The target is riboflavin kinase from Rikenellaceae, the enzyme that phosphorylates riboflavin, and the sequence shown may be a single domain of it. Its site combines an exposed strand edge and the loop that follows with nonpolar side chains from neighbouring helices, bordered by charged residues.

Target sequence: MVVEGTVTEGRRLGRELGFPTANIPVPDDFPAEDGVYEAWAETDDGARYRAMSNLGRNPSVGTTERRLETHLFGFDGTLYGRVLRVELGCRIRGERVFASLGELRAQIERDKRTILNLR

The binder is a nanobody (VHH) with this starting sequence: QVQLQESGGGLVQPGSSLRLSCAASGFTFSKFDMAWVRQAPGKGPEWVSSINDDGSDARYATSVKGRFSISRDNPSKTLYLQMNSLRPEDSAVYYCARVIYREFLSRVDYRGQGTQVTVSS

A model of the two together, with the target as the first chain:
Amino acid sequence: MVVEGTVTEGRRLGRELGFPTANIPVPDDFPAEDGVYEAWAETDDGARYRAMSNLGRNPSVGTTERRLETHLFGFDGTLYGRVLRVELGCRIRGERVFASLGELRAQIERDKRTILNLR
Amino acid sequence: QVQLQESGGGLVQPGSSLRLSCAASGFTFSKFDMAWVRQAPGKGPEWVSSINDDGSDARYATSVKGRFSISRDNPSKTLYLQMNSLRPEDSAVYYCARVIYREFLSRVDYRGQGTQVTVSS
């Protein structure tokens, strides 16, 4: 499954966690379950990165606005306003609610290790 | 049921200090990151400061850094905001807020009724 789009501004939380994200809008009816996925991301200059993506909905707008939030492993720079092509692989877990930033960071670190161990 | 009750607001002159308190009940306070959010008349909510669950990491909006200090006392289930060198632009209703996280997203899931801070000369 592939999602392609123009990257919108990433959320401050990703930068604070050390996992900055590139965000792409996704149709509500996109035929995949929400959750955390292994991924590959191709930037508009042709470079390809191993990645992790979260497919989810933005509850702050109180609607079904869906987005794909992708962290590119080893990427250092900005993708805002650029086109990104994301190929989704295995869904490694569903979304969770966390009480602290530390718990969320620890889970994202585990997710990265899981994805890297798949190949 | 989650309850957050702010206190300590008031009317003060510029340059004054105030200390806000927030009493929490109905949840395990020590497990949650907490925040202060403020809202001035005619404006949207503004994040002021946040503090992690054990109090070891505090963060501040640029507009208040160096003047405000967030702290928490987990045994008494109380969140604090020390506000020094207050300015007229700090006038707002201040809310104690509980923070939750999803992947790459933070949000407030509960806030109190607020306490009014008015800074005027």
């Amino acid at each position: 499954m592939v999602v392609e789009g123009t990257v919108t501004e990433g959320r401050r939380l990703g930068r604070e966690l050390g996992f900055p994200t590139a965000n792409i809008p996704v149709p509500d009816d996109f035929p995949a379950e929400d959750g955390v996925y292994e991924a590959w991301a191709e930037t508009d200059d042709g470079a390809r990165y191993r990645a992790m993506s979260n497919l989810g909905r933005n509850p702050s707008v109180g609607t079904t606005e869906r987005r794909l939030e992708t962290h590119l492993f080893g990427f250092d720079g900005t993708l805002y306003g650029r086109v990104l092509r994301v190929e989704l692989g295995c869904r490694i877990r569903g979304e969770r609610v966390f009480a602290s930033l530390g718990e969320l960071r620890a889970q994202i670190e585990r997710d990265k290790r899981t994805i890297l161990n798949l190949r | 049921q989650v309850q957050l009750q702010e206190s300590g607001g008031g009317l003060v002159q510029p340059g004054s200090s105030l200390r806000l308190s927030c009493a929490a009940s109905g949840f395990t306070f020590s497990k949650f990151d907490m925040a202060w959010v403020r809202q001035a008349p005619g404006k949207g909510p503004e994040w002021v400061s946040s503090i992690n669950d054990d109090g070891s990491d505090a963060r501040y909006a640029t507009s208040v850094k160096g003047r405000f200090s967030i702290s928490r006392d987990n045994p008494s289930k109380t969140l604090y905001l020390q506000m020094n060198s207050l300015r007229p632009e700090d006038s707002a209703v201040y809310y104690c807020a509980r923070v939750i996280y999803r992947e790459f997203l933070s949000r407030v899931d509960y806030r109190g009724q607020g306490t009014q801070v008015t800074v005027s000369s």

Residues are numbered sequentially along each chain, without an antibody numbering scheme. All structures and effects on binding described here are computed, and none has been measured.

In the starting model, the binder's CDR3 runs along target Glu95 to Phe98, while CDR1 and CDR2 meet target Ala99 to Leu101 and Glu16. Each variant is made from and compared with the template, the best design up to that point.

The first variant carries Arg107Leu in CDR3, where the arginine only grazes target Pro59. The substitution is predicted to impair binding. Leucine makes no lasting contact with the target, and the loss of so marginal an interaction does little to explain the result.

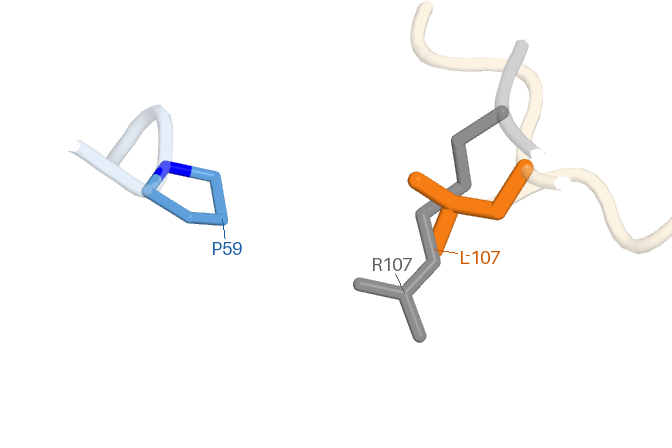
Arg107Leu near target Pro59, with the old side chain in gray, the new one in orange and target residues in blue. Only one of the repeated predictions is pictured each time, with dashes for its possible hydrogen bonds; some don't hold up in repeat predictions, and the text doesn't count them.

Asp33Asn alters a CDR1 residue that shares a backbone hydrogen bond with target Ala99, rests against Ser100 and hydrogen-bonds to the backbone of Leu101. It is predicted to impair binding severely, and the complex cannot be modelled reliably. A carboxylate is a good acceptor for backbone NH groups at the start of a helix, where target Leu101 lies, and a neutral amide is probably a poor substitute.

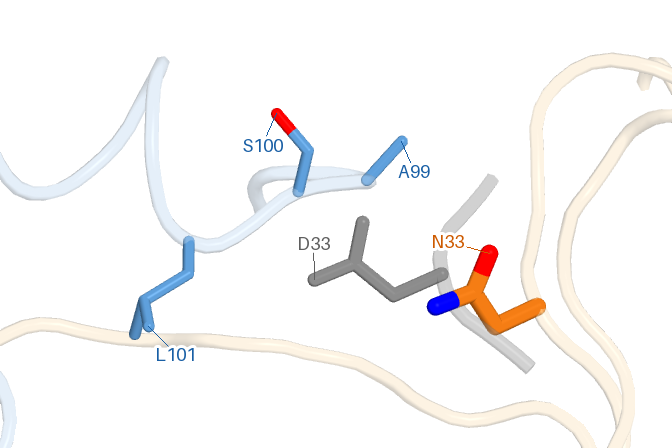
Asp33Asn with target Ala99, Ser100 and Leu101.

Arg107Pro replaces the CDR3 arginine that brushes target Pro59. This variant is predicted to impair binding greatly, leaving no dependable placement for the nanobody. Since the arginine contributes little direct contact, the cost may come from the restriction proline places on the loop backbone.

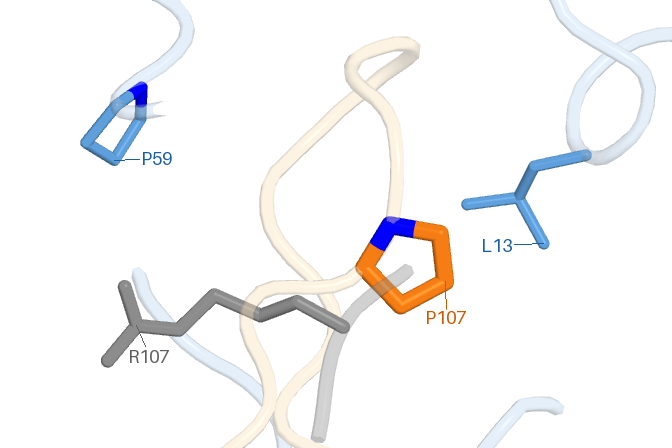
Arg107Pro with target Leu13 and Pro59.

In Tyr101Ser, the original CDR3 tyrosine lies against target Phe98, Ala99, Ser100 and Leu101, and its backbone pairs with that of Phe98. The change is predicted to impair binding sharply, and no well-defined complex emerges. Serine could in principle keep the backbone bond, so the missing aromatic ring is the likely cause.

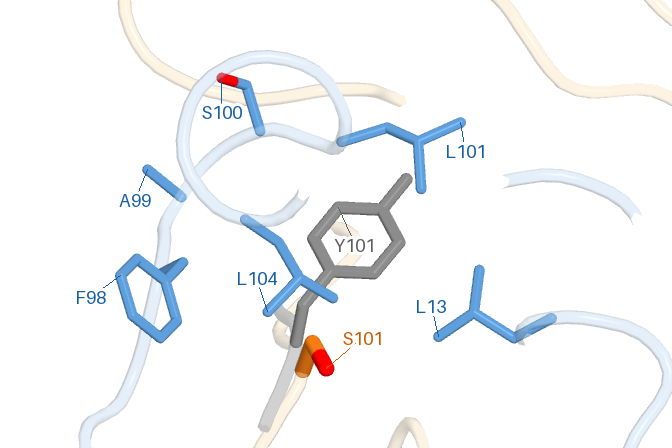
Tyr101Ser laid onto the template's pose, with target Leu13, Phe98 to Leu101, and Leu104.

Asp53His changes a CDR2 residue that sits against target Ser100. It is predicted to impair binding. Histidine still meets Ser100, and binder Ser106 gains contact with target Leu13, so the contacts offer no clear explanation. The ring may be too bulky beside this target loop.

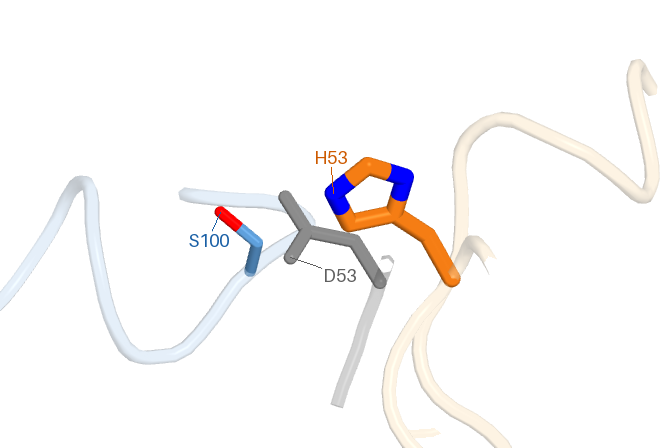
Asp53His beside target Ser100.

Ser106Pro falls in CDR3, at a serine in faint contact with target Leu13. The substitution is predicted to improve binding, and this variant becomes the template. Proline itself still only skims Leu13, but hydrogen bonds appear from binder Asp53 to target Ser100, from binder Arg102 to the backbone of target Arg57, and between the backbones of binder Glu103 and target Arg96. Some packing on target Val36 and Asn54 is lost. Proline plausibly holds the loop in a shape that suits the strand edge.

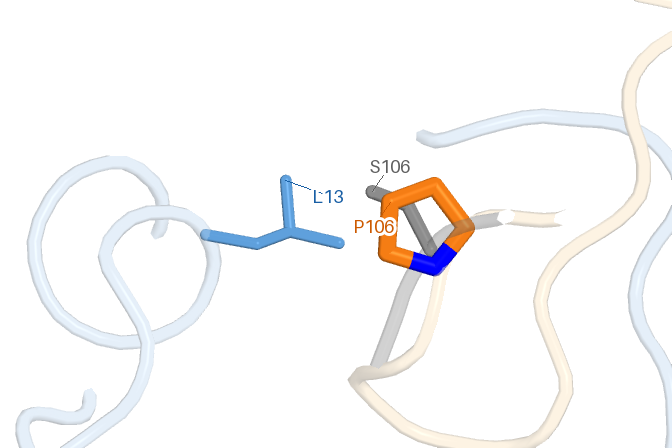
Ser106Pro beside target Leu13.

On the Pro106 template, Phe32Met exchanges the CDR1 ring that covers target Ala99. This is predicted to impair binding. Methionine keeps that contact, but despite added packing elsewhere, binder Asp53 loses its hydrogen bond and binder Arg102 loses its contacts with target Arg57 and Val97. A rigid ring may support the neighbouring loops better than a flexible chain.

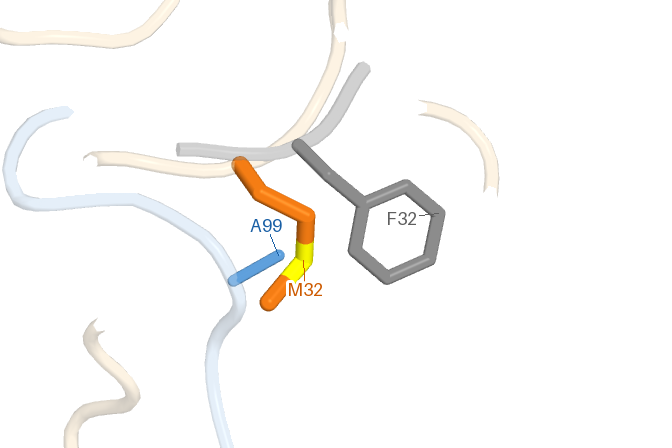
Phe32Met beside target Ala99.

Arg59Trp replaces the CDR2 arginine that forms a salt bridge with target Glu16. Predicted binding is essentially unchanged, and the template keeps arginine. Tryptophan leans on target Leu101 instead, suggesting that nonpolar contact roughly compensates for the lost charge pair.

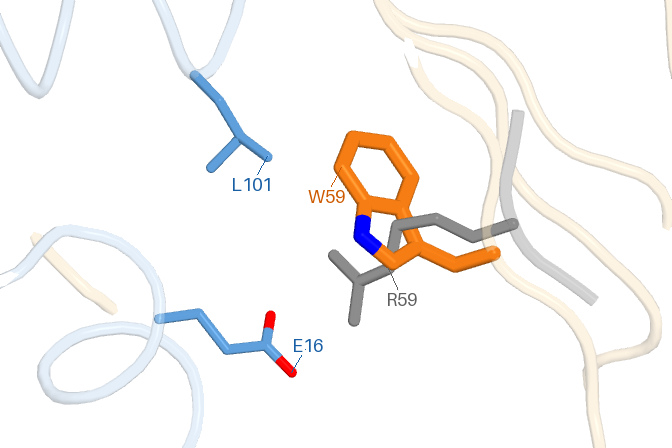
Arg59Trp with target Glu16 and Leu101.

Tyr101Trp enlarges the CDR3 aromatic, which in this template contacts target Leu13 as well as Phe98 through Leu101. The larger ring is predicted to impair binding markedly. Tryptophan retains the backbone bond to target Phe98 and all the packing except that on Ala99. This small difference hardly accounts for the effect, but the space may fit tyrosine too closely to accept an indole comfortably.

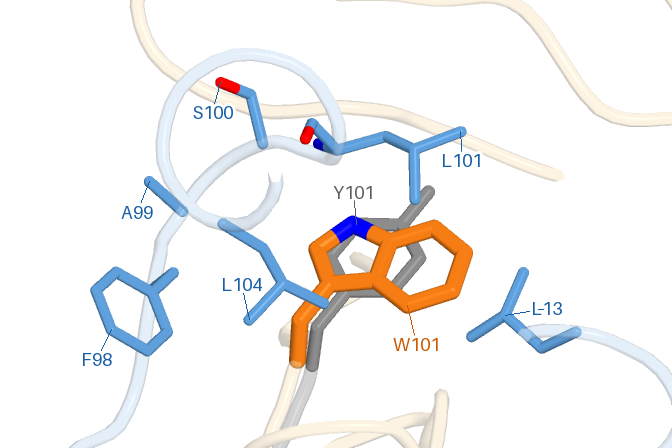
Tyr101Trp among target Leu13, Phe98 to Leu101, and Leu104.

Asp53His is next made on the Pro106 template, where the aspartate both touches and hydrogen-bonds to target Ser100. Here too it is predicted to impair binding. Histidine keeps the contact without the bond, and binder Phe104 parts from target Leu104. Histidine is also unfavourable in the starting design, which lacks that bond, so its size or shape is the likelier problem.

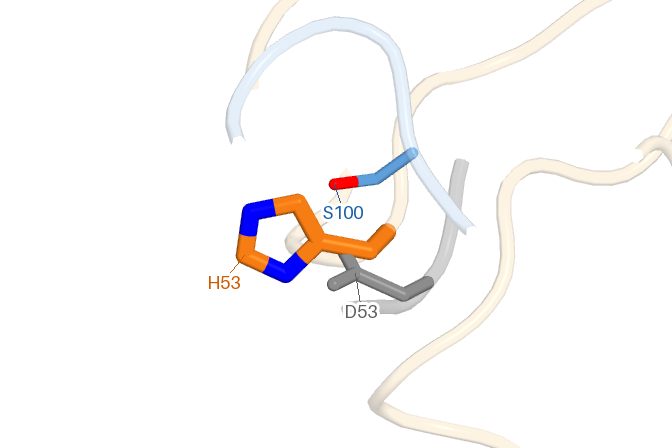
Asp53His next to target Ser100.

Leu105Arg puts a charge at a CDR3 position where leucine lies against target Arg11 and Asn58. It is predicted to improve binding and joins Pro106 in the template. Arginine preserves both contacts and adds a salt bridge to target Glu95. That pairing may outweigh the nearby positive charge of target Arg11 and two losses: the hydrogen bond from binder Arg102 to target Arg57, and the contact of binder Phe104 with target Leu104.

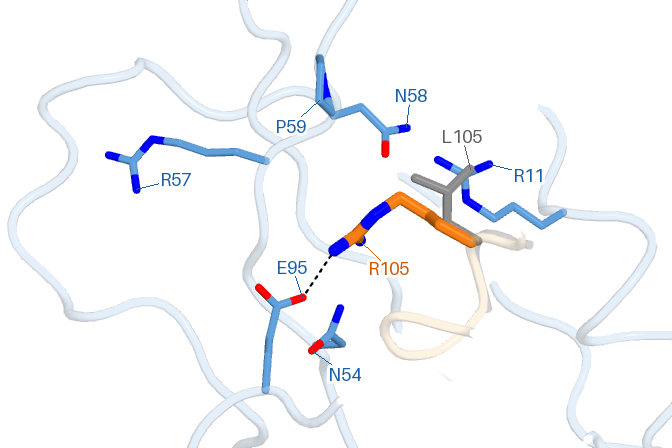
Leu105Arg with target Arg11, Asn54, Arg57, Asn58, Pro59 and Glu95.

With Arg105 and Pro106 in place, Arg107Pro replaces an arginine that has no persistent target contact. The variant is predicted to impair binding. Proline likewise stays clear of the target, yet binder Glu103 loses its backbone pairing with target Arg96 and approaches the like charge of Glu95, while binder Arg105 leaves target Arg11. These shifts suggest a distortion passed along CDR3.

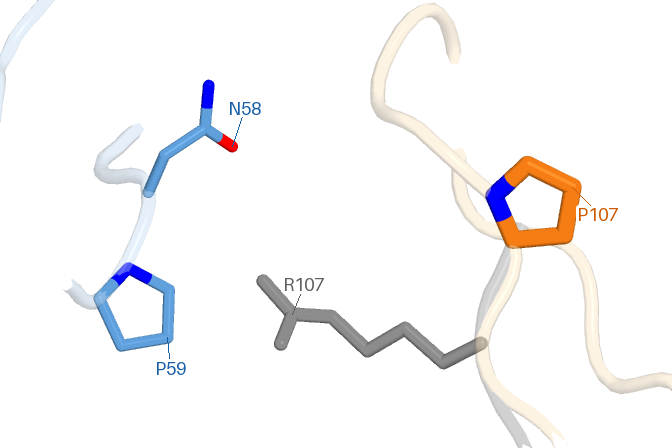
Arg107Pro with target Asn58 and Pro59.

Asp53Asn removes the charge from the CDR2 residue that contacts and hydrogen-bonds to target Ser100. It is predicted to leave binding about the same and is not carried forward. Asparagine stays against Ser100 without the hydrogen bond, which implies that compact shape matters more here than the bond or the charge.

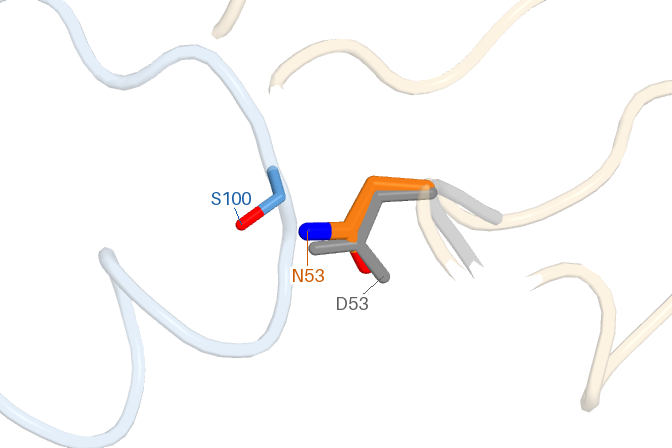
Asp53Asn beside target Ser100.

Asp33Gln lengthens and neutralizes the CDR1 residue that touches target Ser100 and bonds to the backbones of Ala99 and Leu101. This substitution is predicted to impair binding heavily. Glutamine makes only glancing contact with Ala99 and Leu101, and both hydrogen bonds disappear. Binder Asp53 and Arg102 also lose their packing on target Ser100 and Val97, respectively. Taken with the asparagine variant, this points to a need for a short, negatively charged side chain.

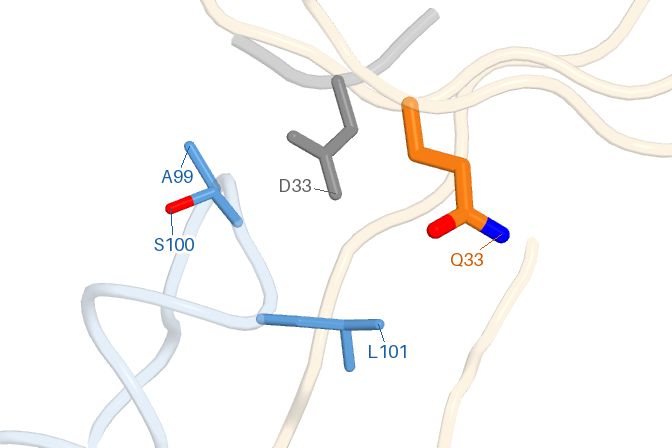
Asp33Gln with target Ala99, Ser100 and Leu101.

Val99Ile adds a carbon to a residue at the start of CDR3 that scarcely reaches target Ala99. No appreciable change in binding is predicted, so valine stays. Isoleucine is just as peripheral, and its extra bulk apparently finds nothing to engage.

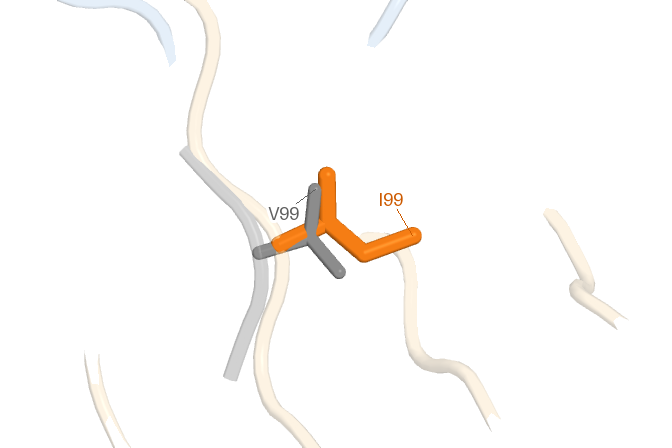
Val99Ile, with no target residue near enough to be drawn.

Arg107Leu is now made on the Arg105/Pro106 template, in which Arg107 has no stable partner on the target. Binding is predicted to remain much the same, and the template is retained. Leucine also finds no partner, and the contacts do not explain why it is tolerated here but not in the starting design. Binder Arg105 loses its salt bridge to target Glu95 at no evident cost, which cautions against crediting that bridge alone for the benefit of Arg105.

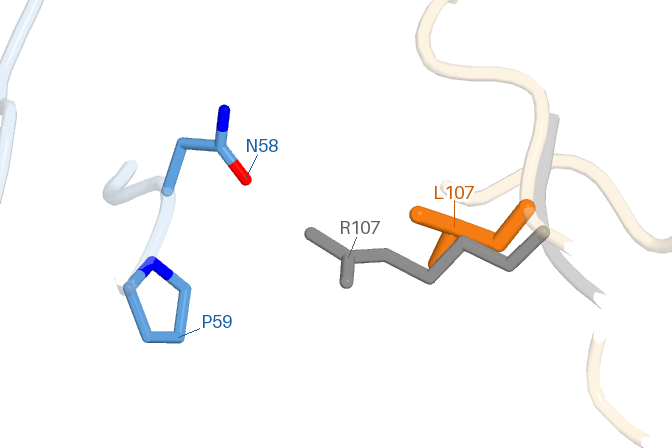
Arg107Leu with target Asn58 and Pro59.

On the same template, Phe32Met removes the CDR1 ring resting on target Ala99. Once more it is predicted to impair binding. Methionine maintains the contact and nothing else shifts detectably, so the cause is unclear, although a preference for a flat, rigid side chain would fit both results.

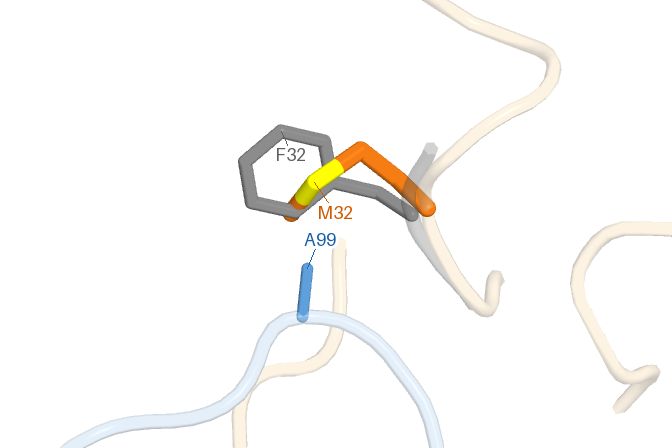
Phe32Met next to target Ala99.

Phe104Leu trims a CDR3 side chain that contacts target Leu13, Gly14, Leu17 and Ile108, all in helices. It is predicted to improve binding and is adopted into the template. Leucine packs only against target Gly14, while binder Tyr101 gains contact with target Leu104 and binder Glu103 loses contact with target Asn54. The reduced packing does not itself explain the gain, but a smaller nonpolar residue may let binder Tyr101 settle more fully.

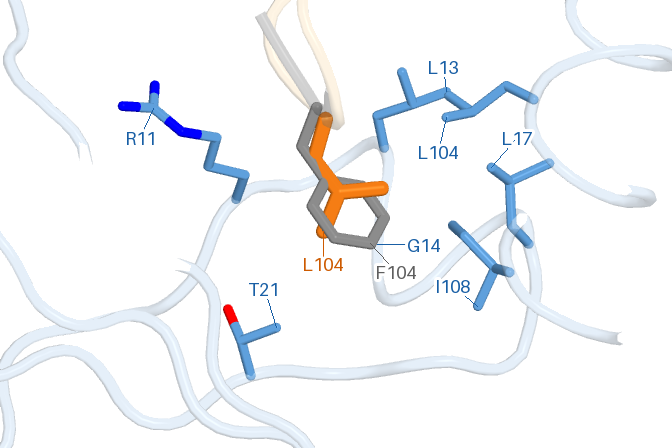
Phe104Leu among target Arg11, Leu13, Gly14, Leu17, Thr21, Leu104 and Ile108.

The best design overall is Phe104Leu/Leu105Arg/Ser106Pro, a combination predicted to improve binding greatly over the starting nanobody. Its interface is modelled with confidence.

Final sequence: QVQLQESGGGLVQPGSSLRLSCAASGFTFSKFDMAWVRQAPGKGPEWVSSINDDGSDARYATSVKGRFSISRDNPSKTLYLQMNSLRPEDSAVYYCARVIYRELRPRVDYRGQGTQVTVSS

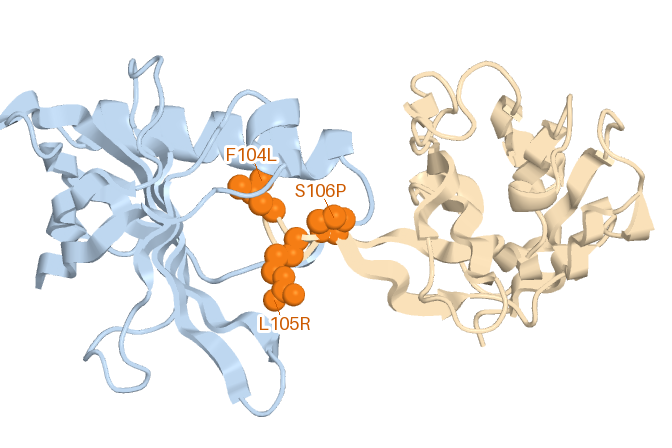
The final complex, with the target in pale blue, the binder in pale orange and the Phe104Leu/Leu105Arg/Ser106Pro side chains as orange spheres.

The predictions favor a binder that hydrogen-bonds to the target backbone from Arg96 to Leu101 and fits closely around it. Binder Asp33 supplies a short carboxylate at the start of the helix, and Tyr101 combines backbone pairing with an aromatic ring of suitable size. Binder Glu103 bonds to the backbone of target Arg96 and pairs with Arg93, while binder Ile100 and Arg102 lie against target Val97. Around this core, the models prefer phenylalanine at binder position 32 and a compact aspartate or asparagine at 53, and they accept arginine or tryptophan at 59 and valine or isoleucine at 99.

Further along CDR3, the predictions favor a medium-sized nonpolar residue at 104, arginine at 105 and proline at 106. In the final model these rest on target Gly14, Arg11 and Leu13, respectively, with no salt bridge from binder Arg105 to target Glu95. The binder substitutions to avoid are neutral amides at 33, a much smaller or larger side chain at 101, methionine at 32, histidine at 53 and proline at 107, where leucine is at best neutral.